Our target is the ribonuclease VapC: MPRALIDTTVLFAAVYRRDSSHEAALPILKGTDRGSLPEAVVLDYVLAETLNGLTTHAGHNAAVDLLDRIEENSCFHIDSLNADAFATGKALFRQHEPLSFVDSCIIAYMQTEGLGYLYAFDDDFDAIEDVYRLDTATNPYDPN

Our starting design is a 72-residue minibinder: HNPEEDIDPTVFSGGNPVDQARYLVRQLRRALAGADVSELMRALPDEEADAFARREGIEATLESYEAWLARQ

Folding the sequences together gives this model.
Amino acid sequence: MPRALIDTTVLFAAVYRRDSSHEAALPILKGTDRGSLPEAVVLDYVLAETLNGLTTHAGHNAAVDLLDRIEENSCFHIDSLNADAFATGKALFRQHEPLSFVDSCIIAYMQTEGLGYLYAFDDDFDAIEDVYRLDTATNPYDPN
Amino acid sequence: HNPEEDIDPTVFSGGNPVDQARYLVRQLRRALAGADVSELMRALPDEEADAFARREGIEATLESYEAWLARQ
Repeated sequence: MPRALIDTTVLFAAVYRRDSSHEAALPILKGTDRGSLPEAVVLDYVLAETLNGLTTHAGHNAAVDLLDRIEENSCFHIDSLNADAFATGKALFRQHEPLSFVDSCIIAYMQTEGLGYLYAFDDDFDAIEDVYRLDTATNPYDPN
Repeated sequence: HNPEEDIDPTVFSGGNPVDQARYLVRQLRRALAGADVSELMRALPDEEADAFARREGIEATLESYEAWLARQ
């Protein structure tokens, strides 16, 4: 199945109504849930940031509910870095000042798994070779 | 103000009905985990669960729900 990563800014904003990017993010996750977009990989670091943010802004029950939703949804896949990918993530973080550590781990995961597409609102990813950032509900495997 | 009202309920509402049913079974299990309601759960008629699954086309979810009940 074709896959793409989802960044924290998209995942959190889609779920949390008061996020300024909610209107832009919601169609992306609805498209994933409906199968019109690629199956989403949610890196464990992205999940951690998202659940911690929901706990702060909407409470523990809301965060647990999102975790349950993702775990029970066949269009979403939680994954983590293996040791080689984590080493790559650390190297990328040392080399690229604008990238957070989580951003560097996303790129490392993409390089290791051979994935090119990422739903994210942070344009700092645009500087990274072979990362094709999407900020709308467009399926890069079937753009029509 | 209940902060949970800030969550958009429609994010996961349009997808695969088996996924939705699995989520609902998990929610039911969690709601009952902190209480001794096993007698009430045994009083729920299997016919109502069967009728829901047939109407929504979720037979696999019904089987998962029945397995969950058996473990309670």

All structures here are computed, and every verdict on binding is a prediction drawn from a modelled interface, not a measurement.

Consider the site in two parts. The binder's opening loop runs past target Val15 to Arg18, then across Leu26, Leu29, Leu66 and Phe76, a hydrophobic surface edged by Lys30, Asp33 and Arg34. The binder's first helix faces an acidic stretch, target Asp65, Asp68, Glu71 and Glu72, with Arg69 in its midst. Each round compares a variant with the baseline, the best design so far.

What would you expect D8L to do to the strength of binding, if anything? It is predicted to weaken it, so the baseline stays. Binder Asp8 pairs its backbone with target Val15, hydrogen-bonds to His22 and rests against Leu26. With leucine there, the binder cannot be placed reliably. A leucine side chain forms no hydrogen bonds, so the loop may be losing a polar anchor.

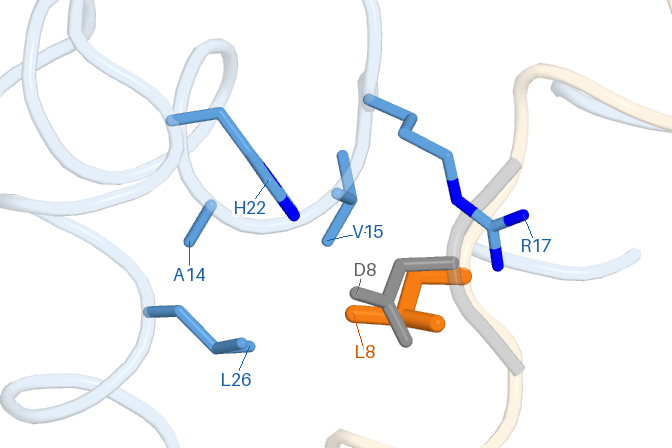
D8L, with the old side chain in gray, the new one in orange, and target residues including Val15, His22 and Leu26 in blue. Here and below, any dashes link polar atoms that lie close in one sampled model; the description keeps to bonds found in a majority of the models.

What does Y23H do to affinity for the target? The prediction leaves it about the same, and we keep tyrosine. In the first helix, binder Tyr23 hydrogen-bonds to target Asp65 and lies against Asp68 and Arg69. The smaller histidine bonds to target Arg69 and Glu72 instead, while binder Arg22, Arg26 and Gln27 give up some contacts with the acidic stretch. Gains and losses seem to cancel.

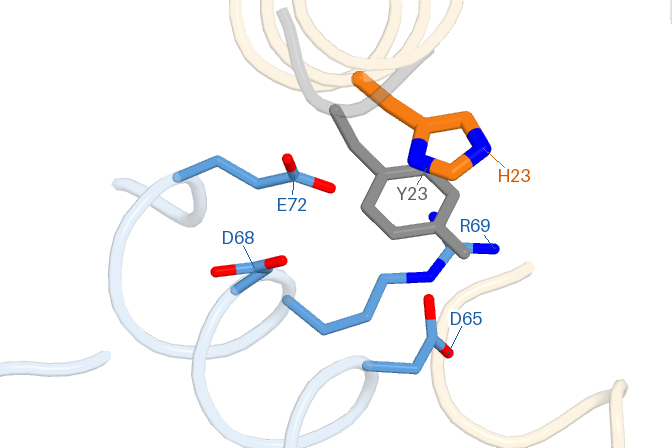
Y23H beside target Asp65, Asp68, Arg69 and Glu72.

With E4Y, D19Y, Y23R and R30I together, does the binder become less sticky toward the target? Yes, it is predicted to be less sticky, and the variant is dropped. The original residues supply hydrogen bonds to target Asn61, Ser74 and Asp65 and a salt bridge to Asp68, respectively. The variant has no dependable placement. Disturbing so much polar pairing could explain that, but we cannot blame any one mutation.

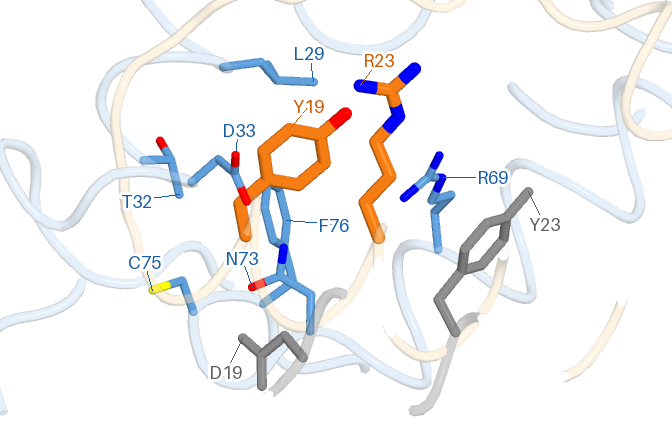
D19Y and Y23R, with the variant laid onto the earlier design's pose, near target Asp33, Arg69, Asn73 and Phe76.

Does G14D render the binder less effective at binding the target? No, it is predicted to be far more effective, and it becomes the baseline. In the loop, binder Gly14 offers only a backbone hydrogen bond to target Asp33. Aspartate keeps that bond and adds salt bridges to target Lys30 and Arg34. Binder Ser13 and the backbone of Thr10 also gain hydrogen bonds to that lysine. The likely lesson is that a carboxylate complements this positive edge of the site.

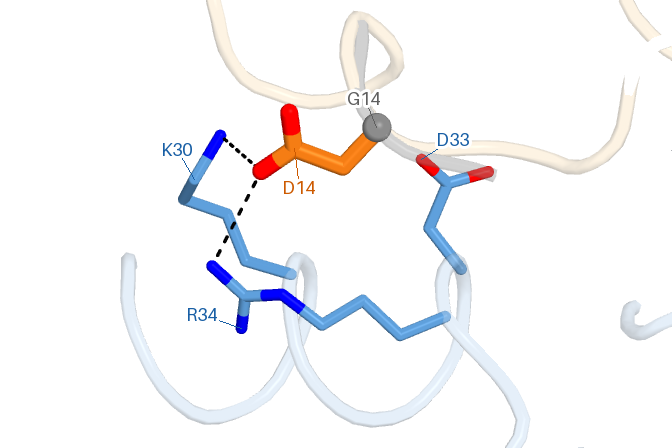
G14D with target Lys30, Asp33 and Arg34.

Is complex formation favoured or disfavoured by combining F12L, D14L, Q27M and R30K? It is strongly disfavoured in the prediction, so the baseline holds. Binder Phe12 normally nestles against target Leu66 and Phe76, Asp14 pairs with the positive edge, and binder Gln27 and Arg30 engage target Asp68. The variant gives up an aromatic ring, a carboxylate and an amide at once. Its position on the target is uncertain, and we cannot apportion the damage.

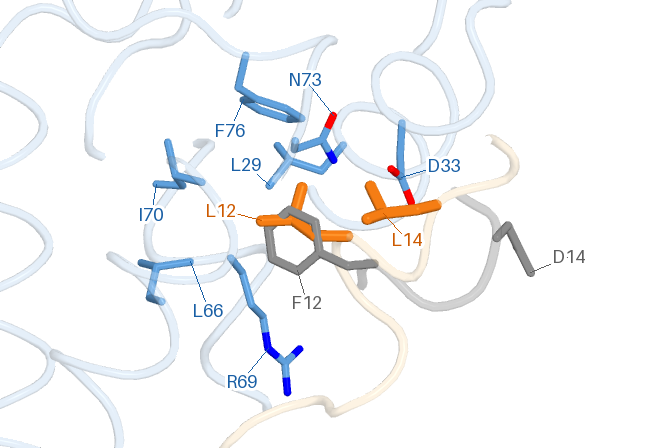
F12L and D14L among target residues including Leu29, Asp33, Leu66 and Phe76.

Would ordering the variant with E4V, T10M, V11N and R22E give us a better binder than we have now? No, we should expect a far worse one, and we set it aside. In the baseline, binder Glu4 and Thr10 hydrogen-bond to target Asn61 and Lys30, binder Val11 sits among target Val15, Leu26 and Leu29, and binder Arg22 leans on target Glu72. No trustworthy arrangement emerges for the variant. A polar asparagine in a greasy patch and a glutamate facing another acid are both plausible causes, though neither is tested alone.

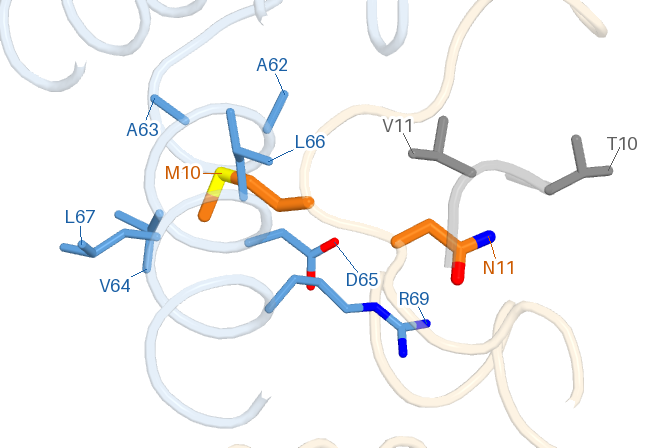
T10M and V11N, with the variant superimposed on the earlier design's pose, near target Ala62, Asp65, Leu66 and Arg69.

What do you expect F12D to do to binding strength? It is predicted to weaken it greatly, so phenylalanine stays. Binder Phe12 fits among target Asp33, Leu66, Arg69 and Phe76. Aspartate reaches only Arg69, forming a salt bridge, and neighbouring loop residues lose their hold on target Leu29 and Lys30. A new charge pair apparently cannot repay the loss of a ring filling a largely hydrophobic pocket.

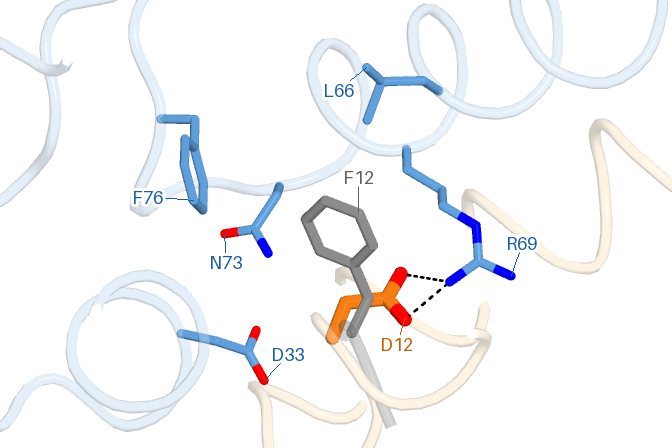
F12D with target Asp33, Leu66, Arg69, Asn73 and Phe76.

Here is a basic question: what does P9K do to affinity? Predicted affinity hardly moves, and neither does the baseline. Binder Pro9 only grazes target Arg17 from the loop, and lysine does the same. Binder Ser13 loses its hydrogen bond to target Lys30 at no evident cost. Position 9 seems to contribute little directly.

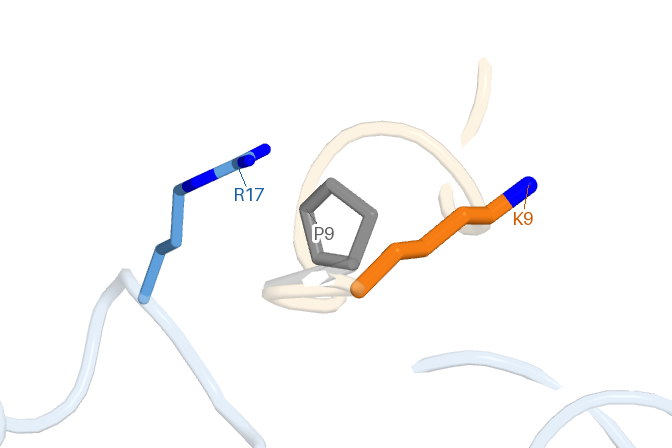
P9K next to target Arg17.

Can you tell me whether A43S makes the binder less sticky toward the target? It is predicted to become far stickier, and we carry it forward. Binder Ala43, in the second helix, has no lasting contact with the target. Serine adds a hydroxyl and hydrogen-bonds to target Arg69, while binder Asp36 settles against target Asn61. This small polar addition may help seat the second helix on the site.

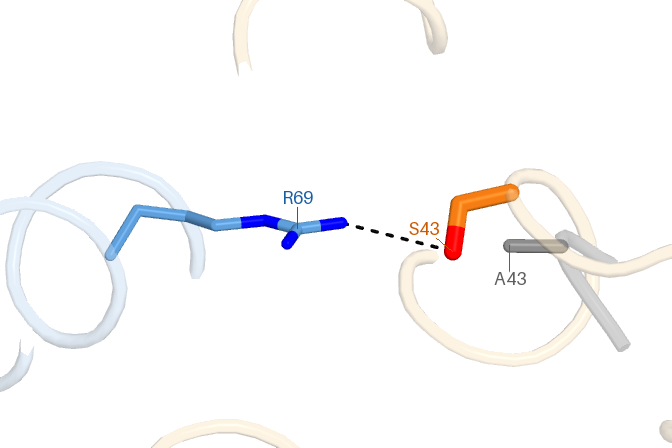
A43S with target Arg69.

Does L40A make the binder less effective? No, it is about equally effective in the prediction, and the baseline keeps leucine. Binder Leu40, also in the second helix, merely brushes target Asp65, as does alanine. Binder Gln20 and Glu39 pick up contacts with target Arg69 and Asn61, respectively, without clear benefit. The leucine's bulk appears dispensable.

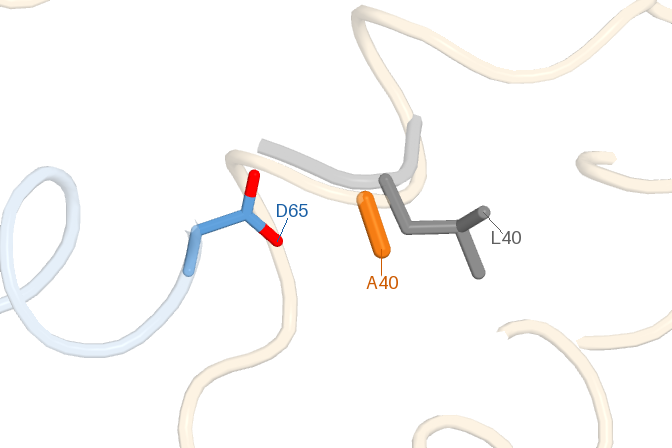
L40A beside target Asp65.

Does E39K favour or disfavour complex formation? It is computed to disfavour it strongly, and we discard it. Binder Glu39 lies against target Ala62 and Asp65, with like charges close together. Lysine turns that into a salt bridge, but the close packing goes, and binder Asp36 loses its grip on target Asn61. Perhaps the local fit matters more here than matching charges.

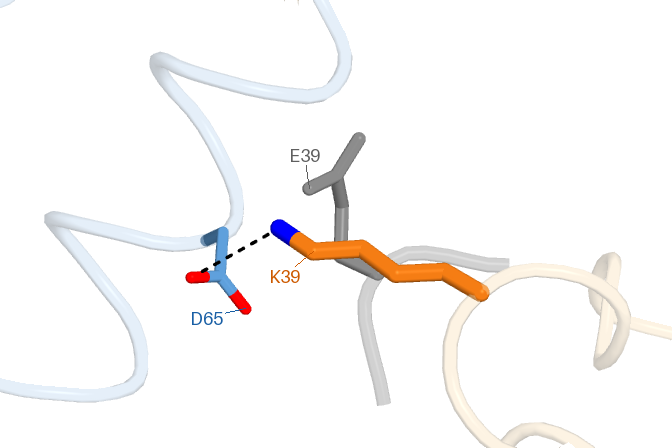
E39K near target Asp65, with the old binder laid onto the new pose.

Would ordering E39H, L40A, R54T and S64A together give us a better binder? Yes, it is predicted to be better, and all four mutations enter the baseline. Binder His39 rests against target Asn61, Ala62 and Asp65 without glutamate's negative charge, although binder Asp36 loses some contact with that asparagine. Binder Ala40 still only skims the target, and positions 54 and 64 make no steady contact before or after. Histidine is the natural suspect, but this round alone cannot establish that.

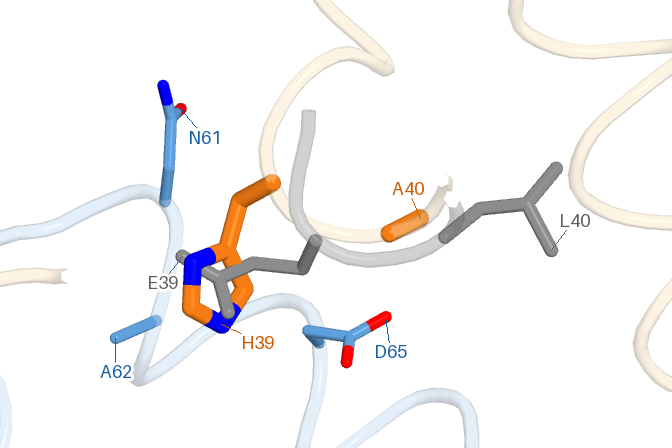
E39H and L40A with target Asn61, Ala62 and Asp65.

What, if anything, would you expect from E4R? Binding is predicted to weaken, so glutamate remains. In this baseline, binder Glu4 lightly touches target Ala58 and Asn61 from the opening loop. Arginine finds no stable partner, while binder Asp36 regains its packing against target Asn61. These contacts do not explain the loss.

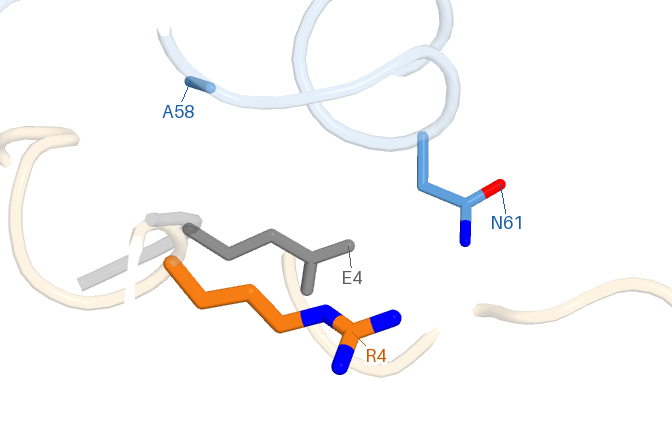
E4R near target Ala58 and Asn61.

And what does T10D do to affinity for the target? It leaves the computed affinity essentially alone, and we retain threonine. Binder Thr10 hydrogen-bonds to target Lys30 through its backbone, and aspartate does likewise, though binder Asp8 slips away from target Leu26. A bond made by the main chain can survive a change of side chain, which probably accounts for the tolerance.

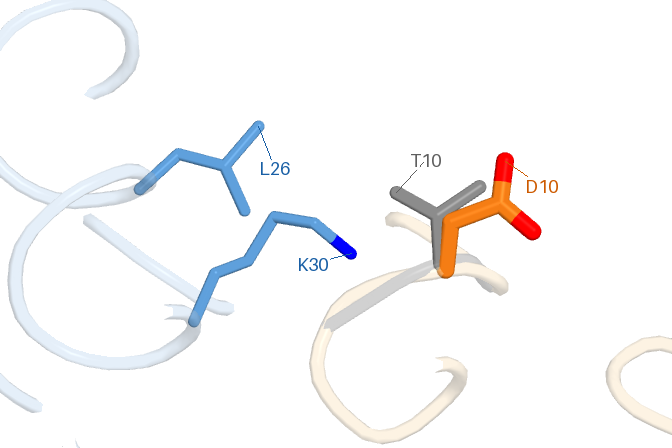
T10D with target Leu26 and Lys30.

With H39E, does the binder become less sticky toward the target? Yes, far less sticky by prediction, so histidine stays. Binder His39 lies against target Asn61, Ala62 and Asp65, whereas glutamate now holds on to none of them, and binder Ser43 loses its bond to target Arg69. Repulsion from target Asp65 may be displacing the helix. This reversal isolates position 39 and supports histidine's part in the earlier combined gain.

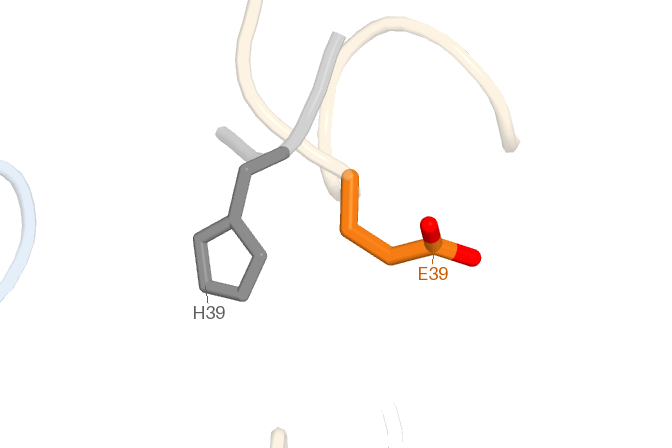
H39E, with the old binder laid onto the new pose and no target residue close enough to draw.

Does H39P leave the binder less effective at binding? No, it is modelled as about equally effective, and the baseline is unchanged. Proline lacks histidine's contact with target Ala62 but still meets Asn61 and Asp65, and binder Glu4 and Asp36 gain contacts with that asparagine. Set beside glutamate and lysine, this suggests that the position suits a compact, largely uncharged residue.

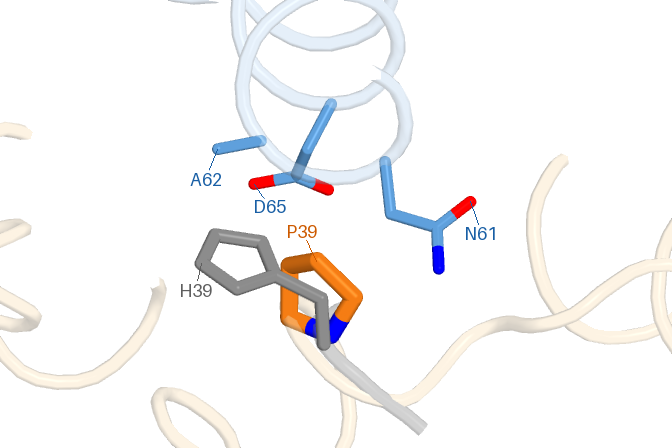
H39P with target Asn61, Ala62 and Asp65.

Is complex formation favoured or disfavoured by F12Y? Neither, according to the prediction, so we keep phenylalanine. Tyrosine preserves the ring's contacts with target Leu66 and Arg69, but not those with Asp33 and Phe76. The loop adjusts: binder Asp14 and Gly15 lose their backbone bonds to target Asp33, while binder Asp14 draws against target Lys30 and Arg34. Compared with aspartate at position 12, an aromatic ring appears to preserve what matters.

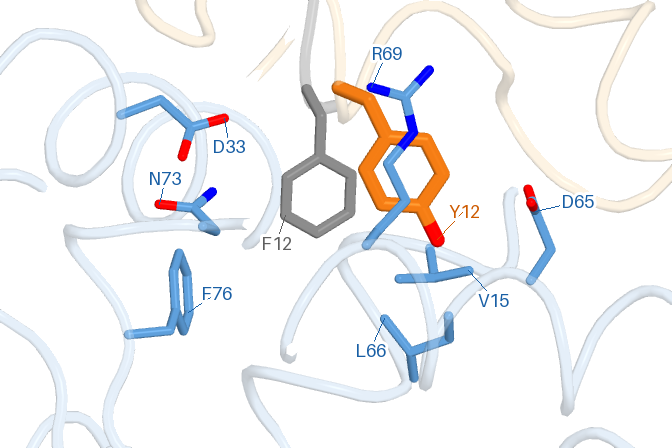
F12Y among target residues including Asp33, Leu66, Arg69 and Phe76.

The best design overall therefore carries G14D, E39H, L40A, A43S, R54T and S64A. It is predicted to bind far better than the start, and its interface is modelled with confidence.

Here is its sequence: HNPEEDIDPTVFSDGNPVDQARYLVRQLRRALAGADVSHAMRSLPDEEADAFATREGIEATLEAYEAWLARQ

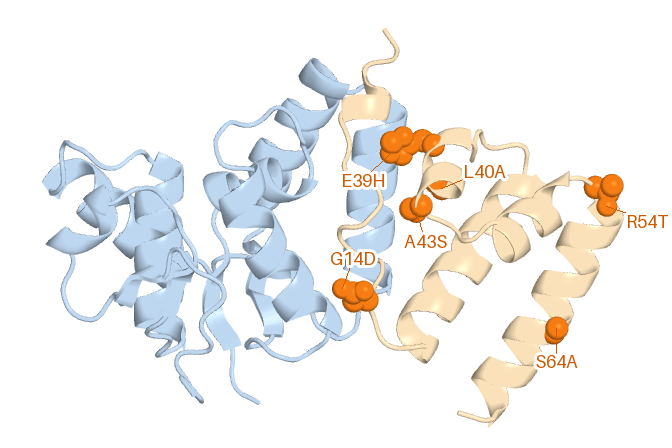
The whole final complex, with the target in pale blue, the binder in pale orange, and side chains that differ from the start as orange spheres.

So what does this target want from a binder? In the binder's loop, the predictions favour aspartate at position 8 beside target His22, an aromatic ring at 12 against target Leu66 and Arg69, and aspartate at 14 to meet target Lys30 and Arg34. Binder Val11 covers the hydrophobic patch, though it is never tested alone. Along the first helix, the favoured design keeps binder Asp19 bonded to target Ser74, and binder Tyr23, Arg26, Gln27 and Arg30 facing the acidic stretch, with histidine tolerated at 23. In the second helix, the predictions favour serine at 43 to reach target Arg69, and histidine or proline at 39 against target Asn61 and Asp65.

Binder positions 9, 10 and 40 accept the single mutations tried. The predictions advise against leucine at 8, aspartate at 12, arginine at 4, and glutamate or lysine at 39. They favour a new salt bridge where it adds to the existing fit, as at 14, and disfavour one that comes at the expense of packing, as at 12 and 39.